# Substitutions in an antibody Fv against a RinA family protein

The target is a RinA family protein from Bacilli, or possibly one domain of it.

Target sequence: MADKVDKLLTDYFTGDLQRKISMRVDMLNTVQEIDENTGGGRAQYKYSNAVENKMITEESDAELVALRHNKKVIDTWTSGMDKVRYQVMKEMYCRHKTWDKIALDNGVSRTTMAEWRKELKFSIEGWGLLITY

Starting Fv: VH: QLQLQESGPGLVKPSETLTLTCTVSGGSISSSYYAWVWIRQPPGKGLEWIGHIFINGLTDYNPSLKSRVTVSVDTSKNQFSLKLNSVAATDTALYYCARSNFRGNRGAFDIWGQGTLVTVSS VL: QSALTQPASVSGSPGQSITISCTGTSSDGVIFYFASWYQQHPGKAPELMIYKVSKRPSGVSDRFSGSKSGNTASLTISGLQAEDEADYYCSSYTRDFTYVFGGGTKLTVL

Predicted complex (target, then binder):
Amino acid sequence: MADKVDKLLTDYFTGDLQRKISMRVDMLNTVQEIDENTGGGRAQYKYSNAVENKMITEESDAELVALRHNKKVIDTWTSGMDKVRYQVMKEMYCRHKTWDKIALDNGVSRTTMAEWRKELKFSIEGWGLLITY
Amino acid sequence: QLQLQESGPGLVKPSETLTLTCTVSGGSISSSYYAWVWIRQPPGKGLEWIGHIFINGLTDYNPSLKSRVTVSVDTSKNQFSLKLNSVAATDTALYYCARSNFRGNRGAFDIWGQGTLVTVSS
Amino acid sequence: QSALTQPASVSGSPGQSITISCTGTSSDGVIFYFASWYQQHPGKAPELMIYKVSKRPSGVSDRFSGSKSGNTASLTISGLQAEDEADYYCSSYTRDFTYVFGGGTKLTVL
Repeated sequence: MADKVDKLLTDYFTGDLQRKISMRVDMLNTVQEIDENTGGGRAQYKYSNAVENKMITEESDAELVALRHNKKVIDTWTSGMDKVRYQVMKEMYCRHKTWDKIALDNGVSRTTMAEWRKELKFSIEGWGLLITY
Repeated sequence: QLQLQESGPGLVKPSETLTLTCTVSGGSISSSYYAWVWIRQPPGKGLEWIGHIFINGLTDYNPSLKSRVTVSVDTSKNQFSLKLNSVAATDTALYYCARSNFRGNRGAFDIWGQGTLVTVSS
Repeated sequence: QSALTQPASVSGSPGQSITISCTGTSSDGVIFYFASWYQQHPGKAPELMIYKVSKRPSGVSDRFSGSKSGNTASLTISGLQAEDEADYYCSSYTRDFTYVFGGGTKLTVL
């Protein structure tokens, strides 16, 4: 559970979560665009079983629903953070700096950083991270 | 000790816009993990959540009111506000501001204002 | 539907225990992990009694307890006292990041 939360937070702060959402949307829409833009029953024949699996709408796609929900959970729980705390969380999960460098750059202690990380993980665990598809 | 106080007109004409302000005292509206909330209660009826705003501007609204409602925050005045457009008699209610506590996954309204009655009448 | 269903009224005698139910329909997106309960005396603002299904805020008597089973949250008041006579509302958060309230339950202490 803790490893899954850290992975999700890493995806969130690095932009990978939004990239996964965008890629899933593009996949679903590309199938729909091919079906619509090529027109005719001949295109539909070529895509019979694979197109059925790929014609799942965004509302019915379990992965996309879960990704969007999980992003909104983190958006919600980070929306009240002050700028310094948010920046520290972002830097911790992007992993371009050591904890000592992050602490120095933001004028906080490593102990405070650890406490903030623990608090954030606790806050989001009870929301969308328990949603399975 | 944090307190919330609603202010605004008690009487609004149909089709006009209702504007209410909630003043936060004894604490900062910029505190982490809180949403600032509007809830209403028509006379003799139950509670209805209108919407909320986080300090970064993120909002969520009751779907039945979303087309008419705006919630905003002014950190320099330690206040947040409700704007409800095109009011009708069914918008007559006691309007509460409240704080939603998201720390520790609570998601609950832990502090309430006293409420202000708004009557929509010609 | 996302509405939470509560009984319109319940009653009990001083010293007894009573339970108020709050039921959602399945698939409405209600997240019962975040069920909360509010007490409202006439002419007063609601007051938070229970959050996260079963947690009490500081200052709330341990006579108030909460639980859930499936799509039903429950508030139990033990050792009923006259001052417990009030309206009680449940609320919960939804997967669409909104809140819904139950219709309220009038508790009468006989």

The site is mostly helical. One stretch runs from His69 to Arg85 and includes a loop at Gly80, while another extends from around Glu119 past Trp127.

Antibody residues carry H: or L: for the heavy or light chain, and unprefixed residues belong to the target. Numbering is sequential along each chain. All structures and binding effects described here are computed by a prediction model, not measured in a laboratory. Each variant is built on and compared with the incumbent, the best design so far.

## H: asparagine 105 to lysine

In CDR-H3, H:Asn105 rests against Trp77, Ser123 and Trp127, and hydrogen-bonds to Trp127 and the Phe122 backbone. On this prediction, lysine would make binding weaker. The variant has no reliable pose, but a long, charged side chain may fit poorly where a compact amide sat.

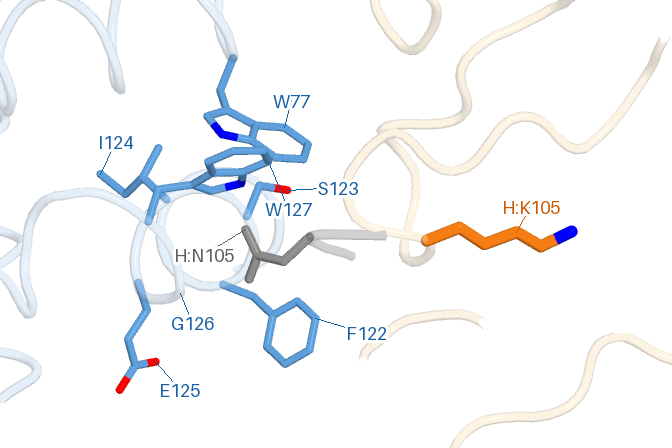
H: asparagine 105 to lysine, overlaid on the incumbent's pose, with the old side chain gray, the new one orange, and target residues including Trp77, Phe122 and Trp127 blue. Each close-up shows one of several predicted models, with close polar atoms joined by dashes; some don't hold up in repeat predictions, and the text doesn't count them.

## H: tyrosine 33 to tryptophan and H: phenylalanine 54 to aspartate

H:Tyr33 in CDR-H1 touches Met81 and Glu119 and hydrogen-bonds to Arg85, while H:Phe54 in CDR-H2 covers Thr76 and Ser79. The predicted grip of this double variant loosens. Its placement is uncertain, and the effect of the larger ring cannot be separated from that of the new charge.

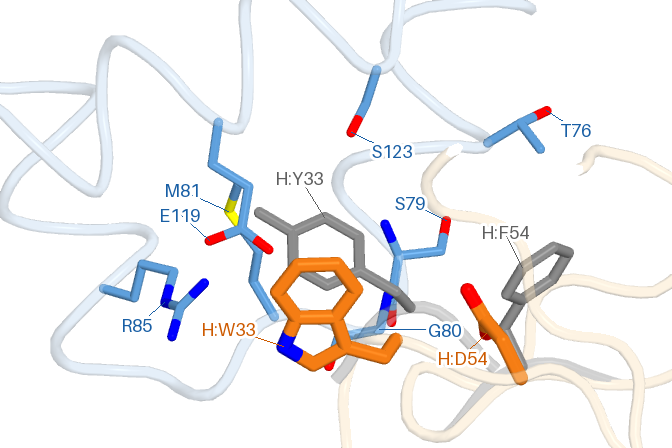
H: tyrosine 33 to tryptophan and H: phenylalanine 54 to aspartate, overlaid on the incumbent's pose near Thr76, Ser79, Met81 and Glu119.

## H: tyrosine 33 to histidine

Here H:Tyr33 changes alone, beside Met81, Arg85 and Glu119. Histidine is predicted to render the antibody less potent at binding than the incumbent. No dependable pose emerges, though the smaller, more polar ring may fail to span the same neighbors.

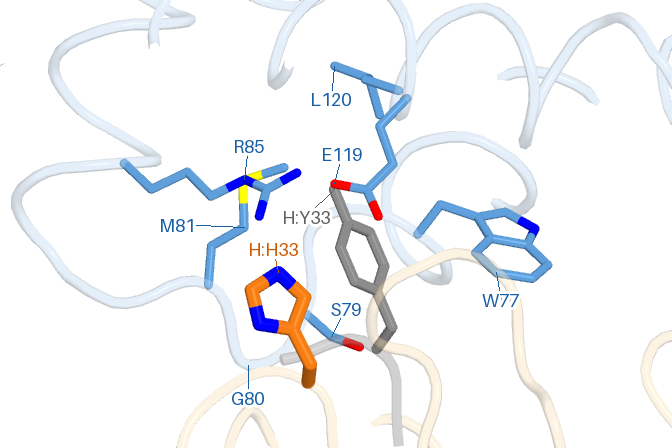
H: tyrosine 33 to histidine, with Met81, Arg85 and Glu119.

## L: tyrosine 33 to lysine

L:Tyr33, in CDR-L1, makes no consistent contact with the target. In the model, the lysine variant seems to bind more strongly, and it becomes the incumbent.

L:Lys33 hydrogen-bonds to the Gly126 backbone and lies against Trp127. Carbonyls exposed at the end of a helix suit a positive amine, which may explain the gain. Elsewhere, H:Ser32 gains a hydrogen bond to Asp82 and L:Phe97 reaches Leu129, while H:Asn105 leaves Trp77 and Ser123.

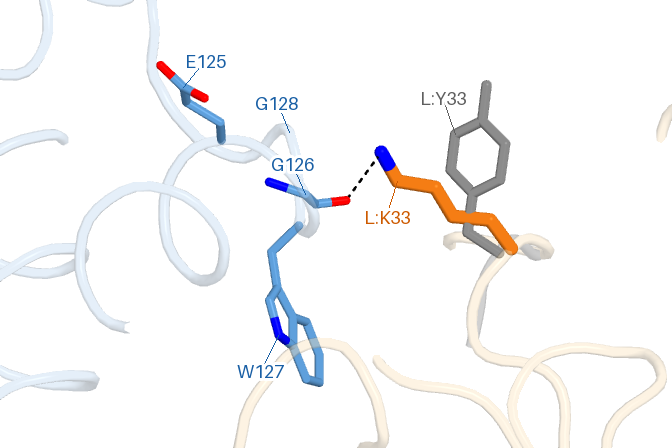
L: tyrosine 33 to lysine near Gly126 and Trp127, with the earlier antibody overlaid on the new pose.

## H: serine 31 to histidine

H:Ser31 in CDR-H1 only grazes Gly80. On this prediction, histidine would make binding much weaker. The variant cannot be placed reliably, and so faint a contact does not explain the loss.

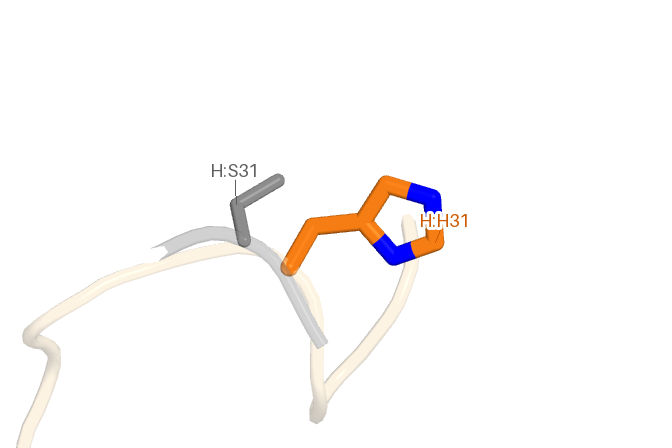
H: serine 31 to histidine, with no target residue near enough to draw.

## H: tyrosine 33 to glycine

In the current incumbent, H:Tyr33 leans on Met81 and Arg85, and its backbone hydrogen-bonds to that of Gly80. The modelled grip of the glycine variant loosens sharply. Its pose is unresolved, but removing the ring probably sacrifices packing and makes the loop more flexible.

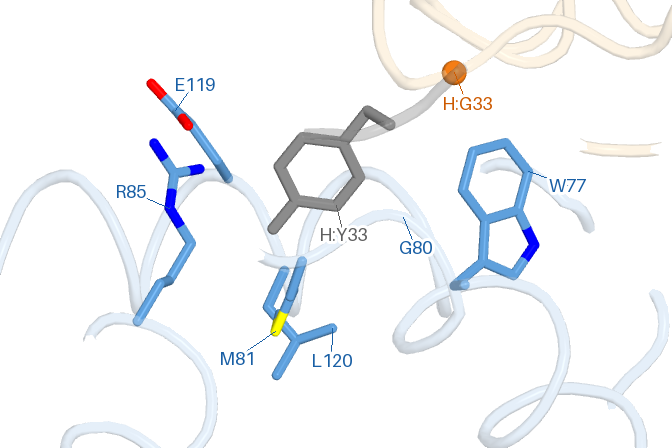
H: tyrosine 33 to glycine, with Gly80, Met81 and Arg85.

## H: serine 30 to histidine

H:Ser30, also in CDR-H1, has no stable partner on the target. Histidine is expected to leave the antibody far less potent at binding. No trustworthy pose results, and the contacts offer no explanation.

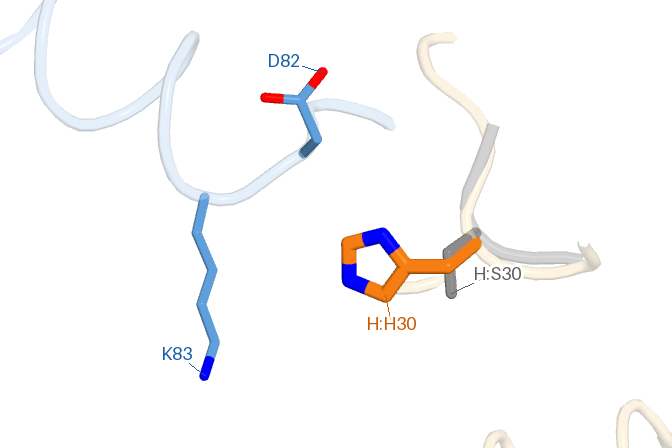
H: serine 30 to histidine, overlaid on the incumbent's pose near Asp82 and Lys83.

## H: aspartate 60 to tyrosine and H: glycine 104 to tyrosine

H:Asp60 in CDR-H2 forms a salt bridge with Lys72, and H:Gly104 in CDR-H3 brushes Ser123. As computed, this variant seems to bind far less strongly than the incumbent. With no settled pose, the lost charge pair and crowding at the former glycine are both plausible causes.

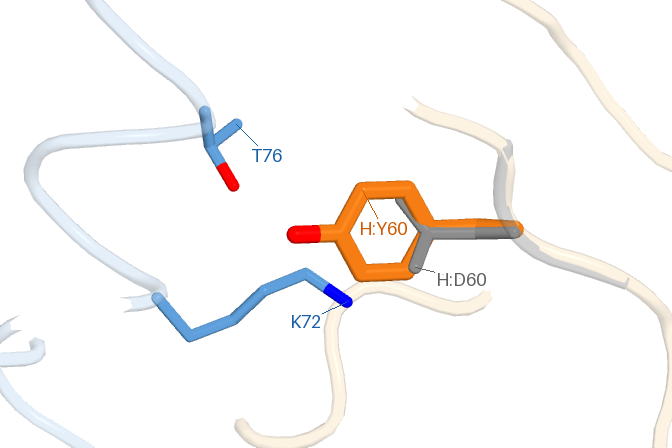
H: aspartate 60 to tyrosine, overlaid on the incumbent's pose beside Lys72 and Thr76.

## L: arginine 95 to leucine

L:Arg95 in CDR-L3 hydrogen-bonds to the Gly128 backbone and touches Leu129. On this prediction, leucine would weaken binding greatly. The new geometry is uncertain, but leucine may lack the reach and polarity suited to this target loop.

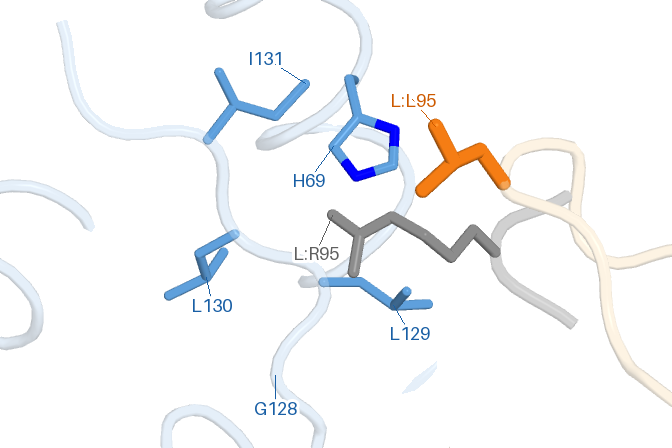
L: arginine 95 to leucine, with His69, Gly128 and Leu129.

## H: asparagine 105 to threonine

H:Asn105 now sits against Gly126. The predicted grip of the threonine variant loosens greatly, and no clear pose emerges. Since lysine also loses here, asparagine's particular shape and hydrogen bonding may support CDR-H3.

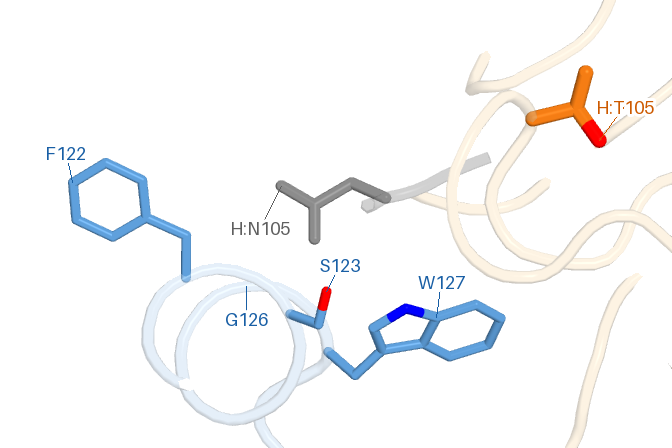
H: asparagine 105 to threonine, overlaid on the incumbent's pose near Phe122, Gly126 and Trp127.

## H: arginine 103 to tryptophan

H:Arg103 in CDR-H3 forms a salt bridge with Glu119 but lies near the similarly charged Arg85. Tryptophan is predicted to leave the antibody about equally potent at binding, so the incumbent stays.

The indole nestles among Trp77, Met81, Arg85, Glu119 and Leu120, and L:Ile31 reaches Trp127. Broader packing and relief from repulsion may offset the missing salt bridge and contacts lost by H:Ser32, H:Leu58 and H:Phe102.

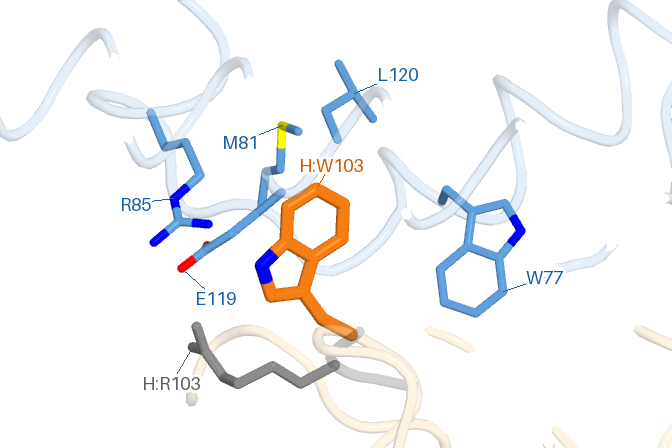
H: arginine 103 to tryptophan, with Trp77, Met81, Arg85, Glu119 and Leu120.

## H: serine 31 to glutamate

This substitution places an acid at H:Ser31, which just skims Gly80. The glutamate variant seems, in the model, to bind far more strongly, and it becomes the incumbent.

H:Glu31 still hardly meets Gly80. H:Phe54 gains contact with that glycine, and L:Arg95 loses its hydrogen bond to Gly128. These shifts do not explain so large a gain. Longer-range attraction to Lys83 or Arg85 is one possibility, and histidine would not supply it.

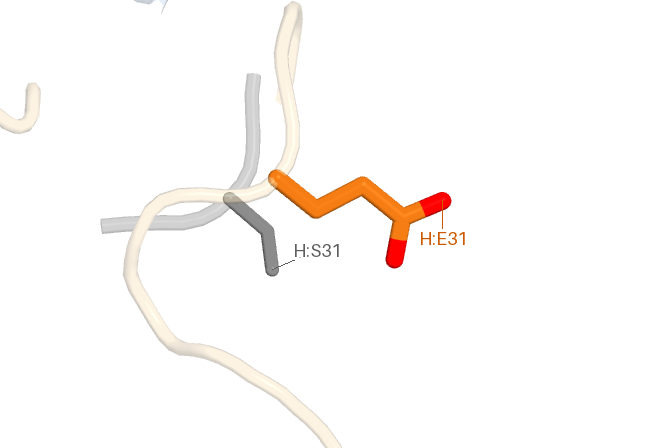
H: serine 31 to glutamate, with no target residue close enough to show.

## L: isoleucine 31 to leucine and L: tyrosine 99 to tryptophan

L:Ile31 in CDR-L1 contacts Leu129, while L:Tyr99 in CDR-L3 scarcely reaches Trp127. The computed grip of the double variant tightens, and both substitutions are carried forward.

L:Leu31 keeps the Leu129 contact, and L:Trp99 settles against Trp127. The H:Phe102 backbone gains a hydrogen bond to Trp127, and L:Arg95 packs beside Leu129. Fuller burial of this hydrophobic patch may help, though neither substitution can be credited alone.

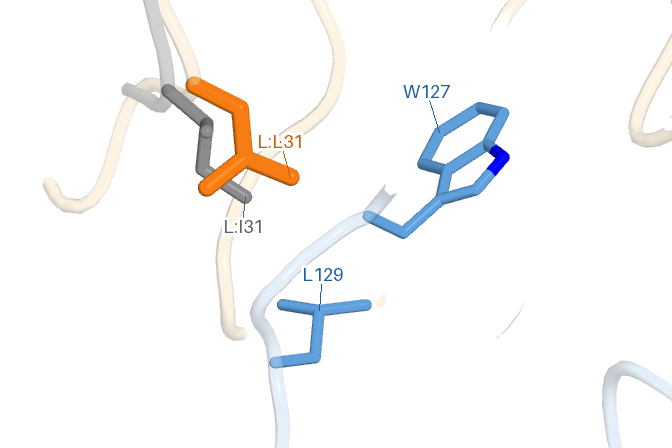
L: isoleucine 31 to leucine, with Trp127 and Leu129.

## L: phenylalanine 34 to tryptophan

L:Phe34 in CDR-L1 lies against Trp127. On this prediction, tryptophan would make binding about the same, and it is not kept. The indole retains that contact, touches Gly126 and hydrogen-bonds to the Trp127 backbone, but L:Arg95 loses Leu129. These changes may cancel.

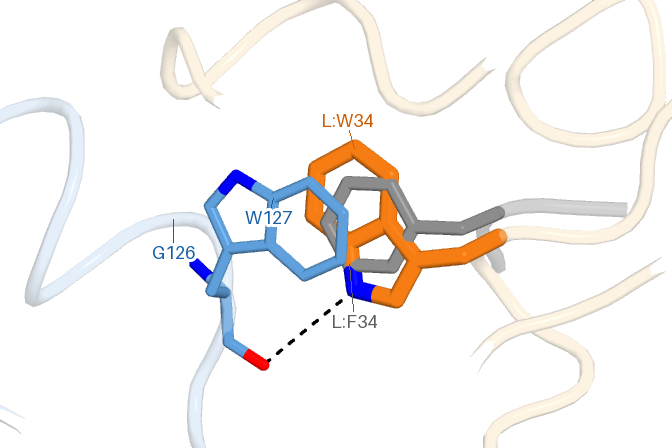
L: phenylalanine 34 to tryptophan, with Gly126 and Trp127.

## H: arginine 103 to asparagine

H:Arg103, still near Arg85, lies along Glu119 and pairs with its charge. The modelled grip of the asparagine variant loosens markedly.

H:Asn103 holds no lasting target contact. H:Tyr33 loses Trp77 and Glu119 and H:Ser32 loses Arg85, despite new contacts at Gly80 and Gly126. Since tryptophan is tolerated, this position probably needs reach and bulk more than charge itself.

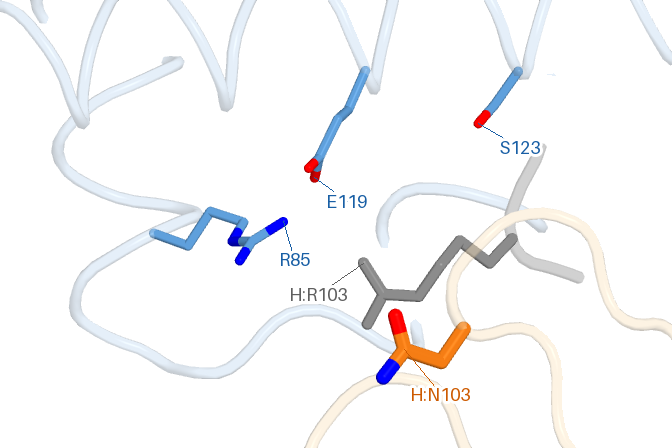
H: arginine 103 to asparagine, with Arg85, Glu119 and Ser123.

## H: tyrosine 33 to arginine

H:Tyr33 now packs among Trp77, Glu119 and Leu120, with its backbone bonded to Gly80. Arginine is predicted to render the antibody less potent at binding than the incumbent.

H:Arg33 keeps the backbone bond and adds a salt bridge to Glu119 and a hydrogen bond to Ser123. However, it approaches the positive Arg85, while H:Phe102 loses Trp127 and H:Ile55 loses its backbone bond to Ser79. The new polar contacts apparently cannot replace tyrosine's fit.

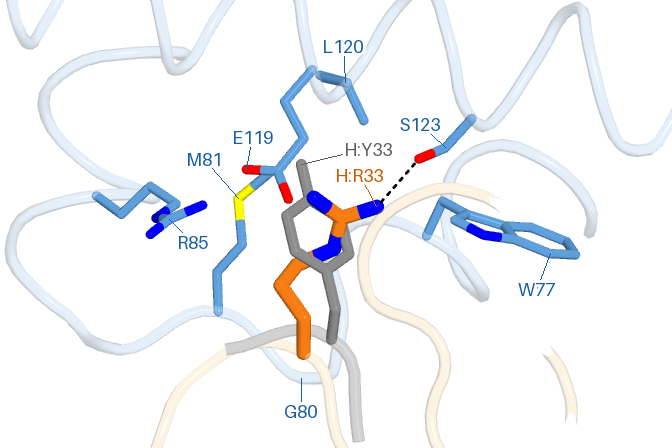
H: tyrosine 33 to arginine, with Gly80, Arg85, Glu119 and Ser123.

## The resulting design

The best design combines H: serine 31 to glutamate, L: isoleucine 31 to leucine, L: tyrosine 33 to lysine and L: tyrosine 99 to tryptophan. It is predicted to bind far more strongly than the start, with a confidently modelled interface.

Final Fv: VH: QLQLQESGPGLVKPSETLTLTCTVSGGSISESYYAWVWIRQPPGKGLEWIGHIFINGLTDYNPSLKSRVTVSVDTSKNQFSLKLNSVAATDTALYYCARSNFRGNRGAFDIWGQGTLVTVSS VL: QSALTQPASVSGSPGQSITISCTGTSSDGVLFKFASWYQQHPGKAPELMIYKVSKRPSGVSDRFSGSKSGNTASLTISGLQAEDEADYYCSSYTRDFTWVFGGGTKLTVL

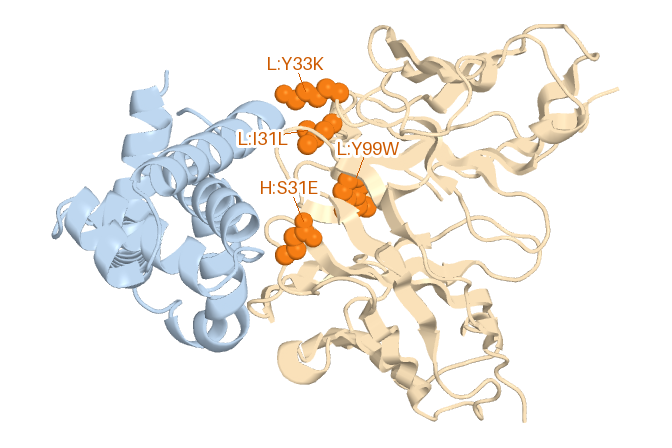
The whole final complex, with the target pale blue, the antibody pale orange and the substituted side chains as orange spheres.

## What this target wants from a binder

The predictions favor tyrosine at H:33, facing Trp77, Glu119 and Leu120, and a large side chain, arginine or tryptophan, at H:103. They also favor glutamate at H:31 and lysine at L:33, where it reaches the Gly126 backbone.

In the preferred model, the rings of H:Phe102, L:Phe34, L:Tyr93 and L:Trp99 surround Trp127, while L:Leu31 and L:Arg95 cover Leu129. H:Phe54 and L:Phe97 lie along the stretch from His69 to Gly80, where H:Asp60 pairs with Lys72.

The predictions argue against replacing H:Tyr33 or H:Asn105, and against asparagine at H:103, leucine at L:95 or histidine at H:30 or H:31. Replacing H:Phe54, H:Asp60 or H:Gly104 also looks risky, although each is changed only alongside another substitution.